# Nanobody substitutions at a DUF6894 protein surface

The surface covered by this nanobody (VHH) combines one face of a helix with neighbouring strands and loops. It belongs to a DUF6894 domain-containing protein from Methylobacteriaceae.

Target sequence: MARYFFDIHDGADLRDEVGREIGDPLALRREALRVMTALMAAEAEDSQDSTLVLTVRNETGDGVMTIRLVCQIDDR

Starting binder sequence: QLQLVESGGGLVQAGGSMRLSCAASGTETIFAAGWHRQAPGKQRELVAKIGLSSPRYDDSVKGRFTISRDNTKNTVYLQMNSLKVEDTAVYYCAAISLWDVDPEYWGQGTQVTVSS

This is the structural model for those sequences.
Amino acid sequence: MARYFFDIHDGADLRDEVGREIGDPLALRREALRVMTALMAAEAEDSQDSTLVLTVRNETGDGVMTIRLVCQIDDR
Amino acid sequence: QLQLVESGGGLVQAGGSMRLSCAASGTETIFAAGWHRQAPGKQRELVAKIGLSSPRYDDSVKGRFTISRDNTKNTVYLQMNSLKVEDTAVYYCAAISLWDVDPEYWGQGTQVTVSS
């Protein structure tokens, strides 16, 4: 178990000061993807282009993973 | 777990101003939040919504209401200016936590009454 922090960027920054204990690297990847897809679904309700960036930090502050999801709407 | 504590409602004269607050307590960070309202005999409607991007407003409140957040206090605000009698409703805060986007969390509601 190690603690990881999920920082989210979407035009503004949300720094995760709480974090969550995660048991192994596969669990970390699964949880990061679950969170990002759920947040993108919530953002998509506004029917606007969006880009969400997750930066995962470990306890020493090192970034260990980045996920970028892009929703781009082209009418016509 | 995300728990929402609303404050700031009450009675105000038309043309006046009021500020609602929604403070999150618990162990999780707010990702996105919104204010909804329900007038007597009407359906609950979204008033304003804020994520990390630009705020969104219902057309009926644009230019009069401002939603904002203070991430250091895990708190969301609704500044209501130029209030009208039609703004009278129970106002609810709703939020999505960073870790638990299902379910959306709701406050208990606060009454806003605008008298003429």

All structures and outcomes here are computed predictions about the interface, not measurements. Numbering is sequential along each chain, and every substitution lies in the binder's recognition loops, CDR1 to CDR3.

## 1. Position 52

Consider isoleucine in place of Leu52 in CDR2, which leaves predicted binding about the same. The starting design has no reliable pose, whereas Ile52 rests against target Ile8, Asp10, Ala12 and Leu14. These contacts bring no evident advantage, and the start remains the current lead.

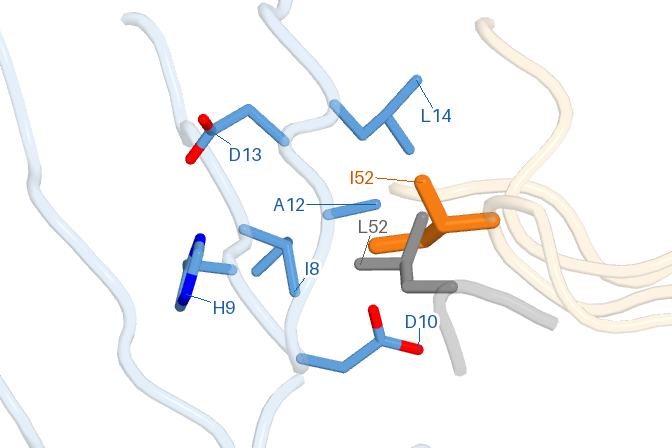
Isoleucine (orange) in place of Leu52 (gray), with target Ile8, Asp10, Ala12 and Leu14 (blue). Only one of the repeated predictions is pictured each time, with dashes for its possible hydrogen bonds; a bond that most other predictions lack is treated as absent in the text.

## 2. Positions 52, 53 and 101

With phenylalanine in place of Leu52, arginine in place of Ser53 (both CDR2) and threonine in place of Val101 (CDR3), the binder is predicted to perform like the current lead. Its placement stays uncertain, and the substitutions are dropped.

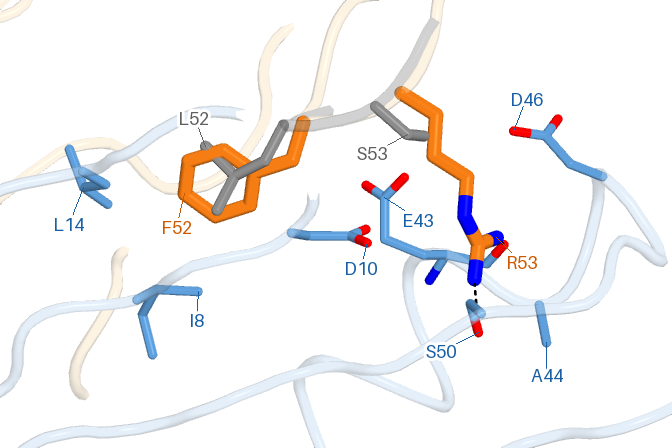
Phenylalanine and arginine in place of Leu52 and Ser53, with target Asp10 and Glu43.

## 3. Position 52

The mutant bearing aspartate in place of Leu52 is expected to bind worse than the current lead. A charge may suit the partly nonpolar patch seen in mutant 1 poorly, though no dependable pose confirms this.

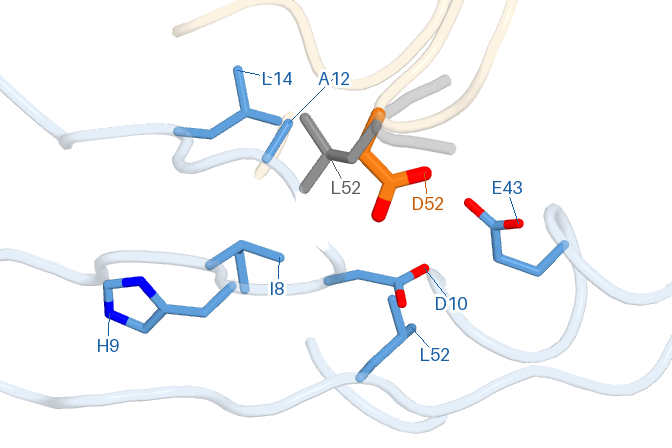
Aspartate in place of Leu52, with target Ile8, Asp10 and Glu43.

## 4. Positions 27, 52 and 96

Valine in place of Thr27 (CDR1), arginine in place of Leu52 and tryptophan in place of Ile96 (CDR3) are predicted to leave the nanobody less able to bind. The pose is unresolved, and so is the cause.

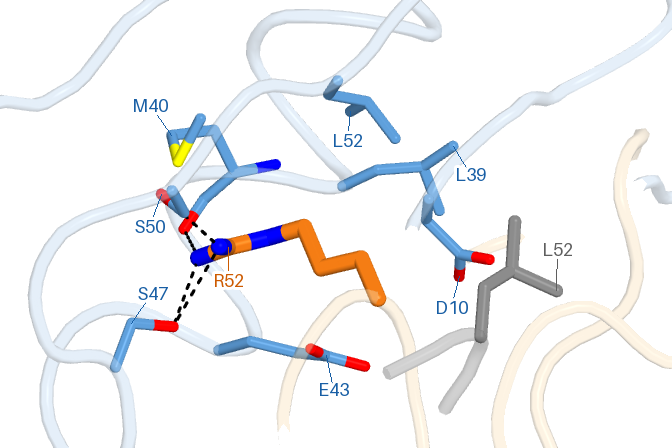
Arginine in place of Leu52, with target Asp10, Leu39 and Glu43.

## 5. Positions 49, 52 and 99

For phenylalanine in place of Lys49 (CDR2), lysine in place of Leu52 and valine in place of Trp99 (CDR3), modelled binding deteriorates. A charge at 52 again accompanies a loss, but the uncertain structure offers no explanation.

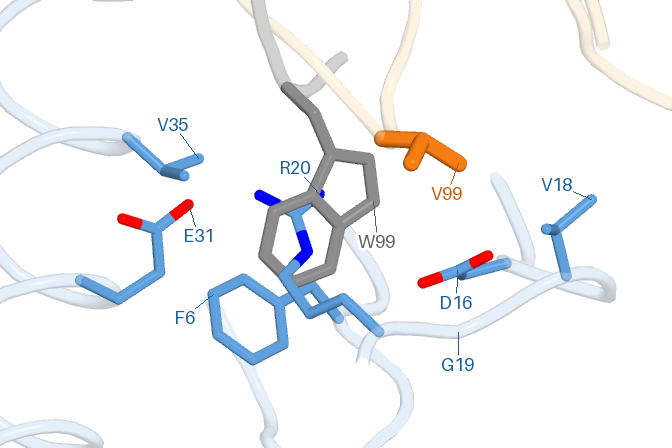
Valine in place of Trp99, with target Phe6, Asp16 and Arg20.

## 6. Position 31

Consider lysine in place of Phe31 in CDR1, which worsens predicted binding. Trading an aromatic ring for a charge may cost nonpolar packing, although neither design docks convincingly.

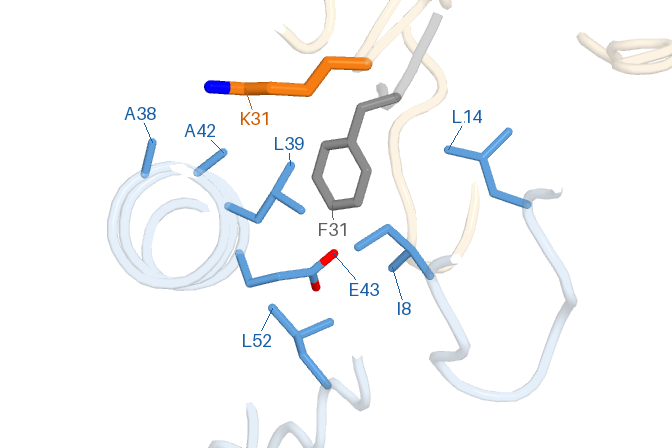
Lysine in place of Phe31, with target Leu39 and Glu43.

## 7. Position 28

With aspartate in place of Glu28 in CDR1, the binder is predicted to far outperform the current lead. A defined pose appears, with Asp28 forming a salt bridge to target Arg20. The side chain is one methylene shorter and may position the same charge better. This mutant becomes the current lead.

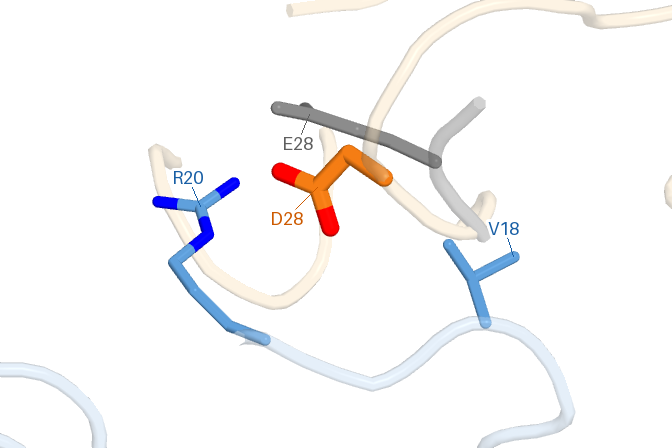
Aspartate in place of Glu28, with target Val18 and Arg20.

## 8. Positions 31, 32 and 99

The mutant bearing leucine in place of Phe31, isoleucine in place of Ala32 (CDR1) and glutamine in place of Trp99 is expected to bind far better than the current lead. Phe31 touches target Leu39 and Glu43, whereas Leu31 meets Val35 and Leu39. Ala32 has no stable partner, but Ile32 reaches target Ala38, Leu39 and Ala42, plausibly covering the nonpolar helix face better. Gln99 gives up tryptophan's broad packing around target Phe6, keeps the Asp16 hydrogen bond, touches Val18 and forms a backbone hydrogen bond with Arg20.

The pose also shifts. Binder Leu52 gains contacts with target Ala12, Leu39 and Glu43, while binder Asp28 and Asp100 lose their salt bridges to target Arg20. The three substitutions cannot be credited separately, and all carry forward.

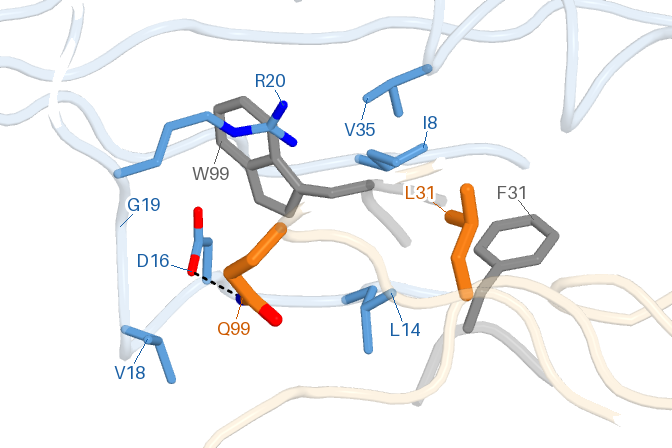
Glutamine and leucine in place of Trp99 and Phe31, with target Asp16, Val18 and Val35.

## 9. Positions 51, 56 and 104

Alanine in place of Gly51 and threonine in place of both Arg56 (CDR2) and Glu104 (CDR3) are predicted to leave the nanobody about as able to bind. Ala51 settles against target Glu43, which glycine only grazes, while Thr56 loses arginine's salt bridge to target Glu45. Position 104 has no lasting contact either way. Gains and losses may cancel, and the current lead stays.

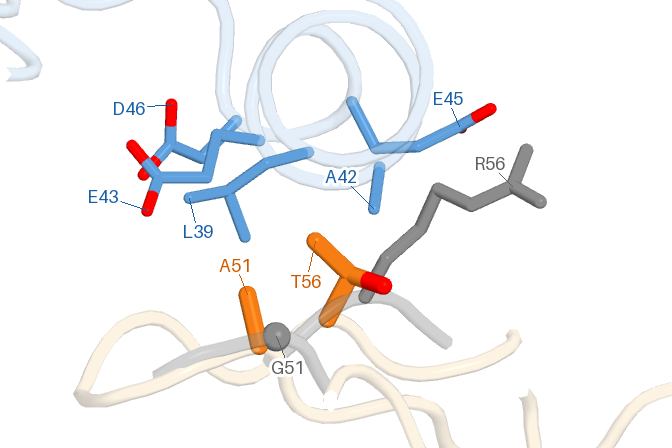
Threonine and alanine in place of Arg56 and Gly51, with target Glu43 and Glu45.

## 10. Positions 56, 99 and 101

For lysine in place of Arg56, asparagine in place of Gln99 and phenylalanine in place of Val101, computed binding deteriorates sharply. Lys56 touches more residues but lacks the salt bridge to target Glu45. The shorter Asn99 still bonds to target Asp16 but loses Val18. Phe101 adds target Ala38, yet its bulk may disturb the fit, since binder Leu31 loses target Leu39.

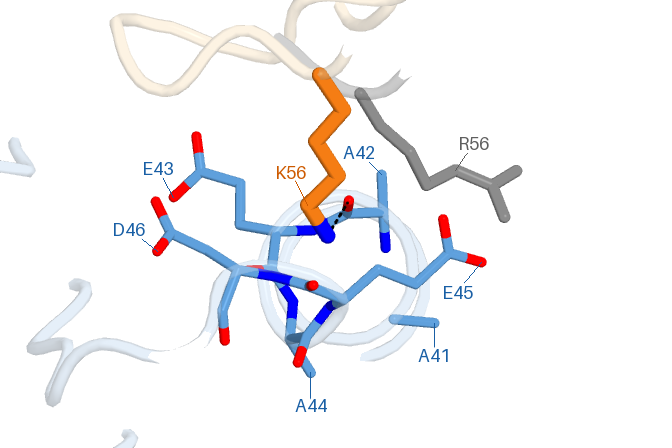
Lysine in place of Arg56, with target Ala42, Glu45 and Asp46.

## 11. Positions 31, 53 and 54

Consider methionine in place of Leu31, glutamate in place of Ser53 and histidine in place of Ser54 (CDR2), which together worsen predicted binding. Met31 leaves target Val35 and Leu39 for Ile8, and His54 only brushes target Glu43, where serine packs. Glu53 lies near target Asp10, probably adding charge repulsion.

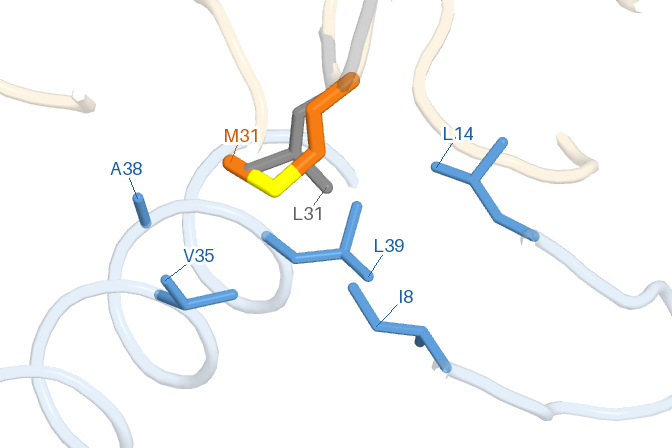
Methionine in place of Leu31, with target Ile8, Val35 and Leu39.

## 12. Positions 29, 53 and 98

With methionine in place of Thr29 (CDR1), valine in place of Ser53 and glutamate in place of Leu98 (CDR3), the binder is predicted to fall far below the current lead. It no longer has a credible pose. In the lead, Thr29 touches target Leu14, and Leu98 lies against target Leu14, Asp16 and Val35. Glutamate at 98 may bury a charge beside an acid, though its effect is not isolated.

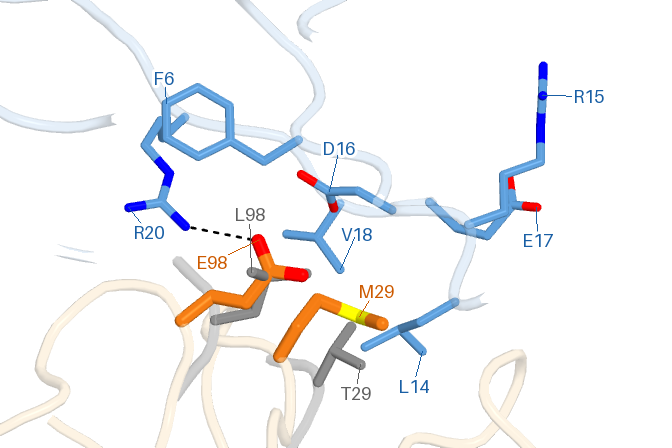
Glutamate and methionine in place of Leu98 and Thr29, with target Leu14 and Asp16.

## 13. Position 99

The mutant bearing threonine in place of Gln99 is expected to bind less well than the current lead. The backbone bond to target Arg20 survives, but the Asp16 hydrogen bond and Val18 packing disappear, probably because threonine is too short.

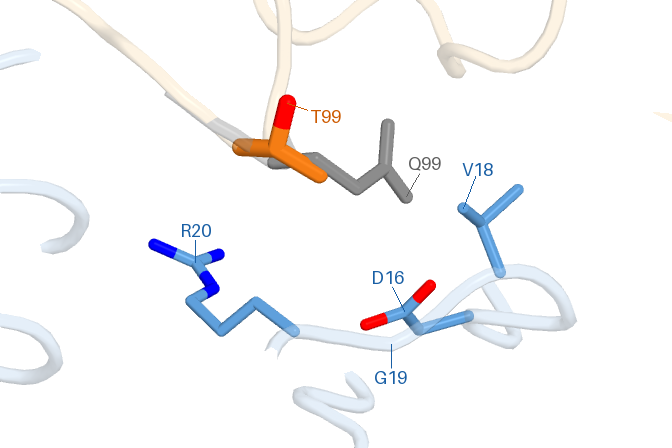
Threonine in place of Gln99, with target Asp16, Val18 and Arg20.

## 14. Position 99

Leucine in place of Gln99 is predicted to leave the nanobody less able to bind. It retains the contacts with target Val18 and Arg20 but cannot hydrogen-bond to Asp16, suggesting that glutamine's amide matters.

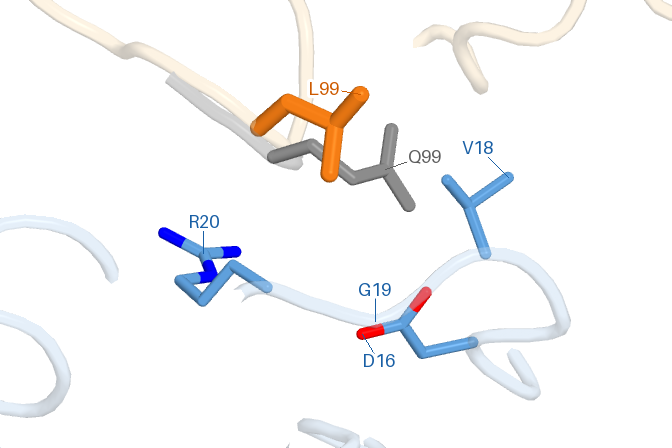
Leucine in place of Gln99, with target Asp16, Val18 and Arg20.

## 15. Position 31

For tyrosine in place of Leu31, modelled binding deteriorates greatly. Tyr31 gains target Ile8 and a hydrogen bond to Glu43 but loses Val35. Binder Ile32 and Leu52 both lose target Leu39, and Ile32 also loses Ala38, so the large ring may push its neighbours off the helix.

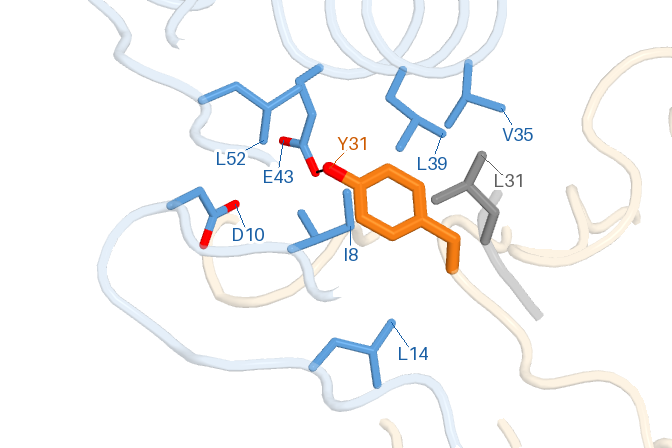
Tyrosine in place of Leu31, with target Ile8, Leu39 and Glu43.

## 16. Positions 52, 54 and 56

Consider isoleucine in place of Leu52, asparagine in place of Ser54 and histidine in place of Arg56, which together improve predicted binding. Ile52 keeps leucine's contacts. Asn54 adds hydrogen bonds to target Asp10 and Glu43, and His56 trades the salt bridge with target Glu45 for a hydrogen bond to Asp46. Binder Ser53 also gains a backbone bond to target Asp10. This polar network may explain the gain, and all three substitutions are kept.

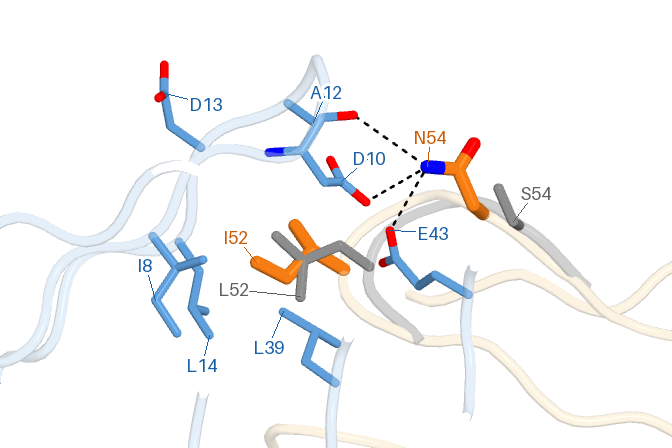
Isoleucine and asparagine in place of Leu52 and Ser54, with target Asp10, Leu39 and Glu43.

## The resulting interface

Mutant 16 is the best design overall, with predicted binding far better than the start.

Final sequence: QLQLVESGGGLVQAGGSMRLSCAASGTDTILIAGWHRQAPGKQRELVAKIGISNPHYDDSVKGRFTISRDNTKNTVYLQMNSLKVEDTAVYYCAAISLQDVDPEYWGQGTQVTVSS

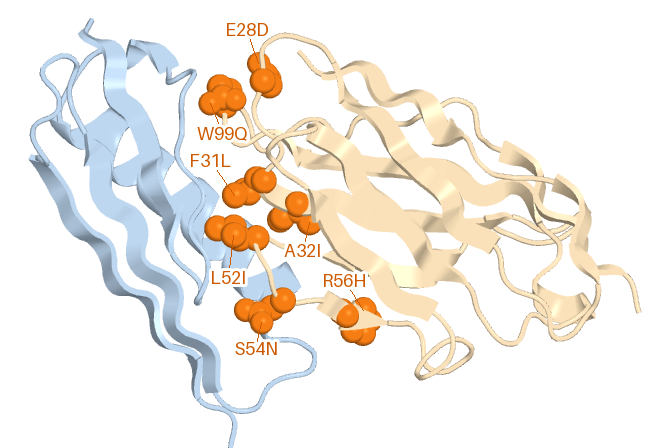
The final complex, with the target pale blue, the binder pale orange and side chains differing from the start as orange spheres.

The predictions favor an aliphatic centre. Binder Leu31, Ile32 and Val101 cover the target helix from Val35 to Ala42, while leucine or isoleucine at 52 and leucine at 98 span from that helix to the adjacent strand and loops.

Around this centre, they favor hydrogen-bonding side chains facing the target's acids: binder Gln99 to Asp16, Ser53 and Asn54 to Asp10, and His56 to Asp46. Binder Lys49 and Asp102 form salt bridges with target Glu45 and Arg34, respectively. Aspartate is preferred to glutamate at 28 in the starting design, although its salt bridge does not persist.

The predictions disfavor lysine or tyrosine at binder position 31, aspartate at 52, and threonine or leucine at 99. Less certainly, because the evidence comes from combined substitutions, they also argue against positive charge at 52 and glutamate at 53 or 98.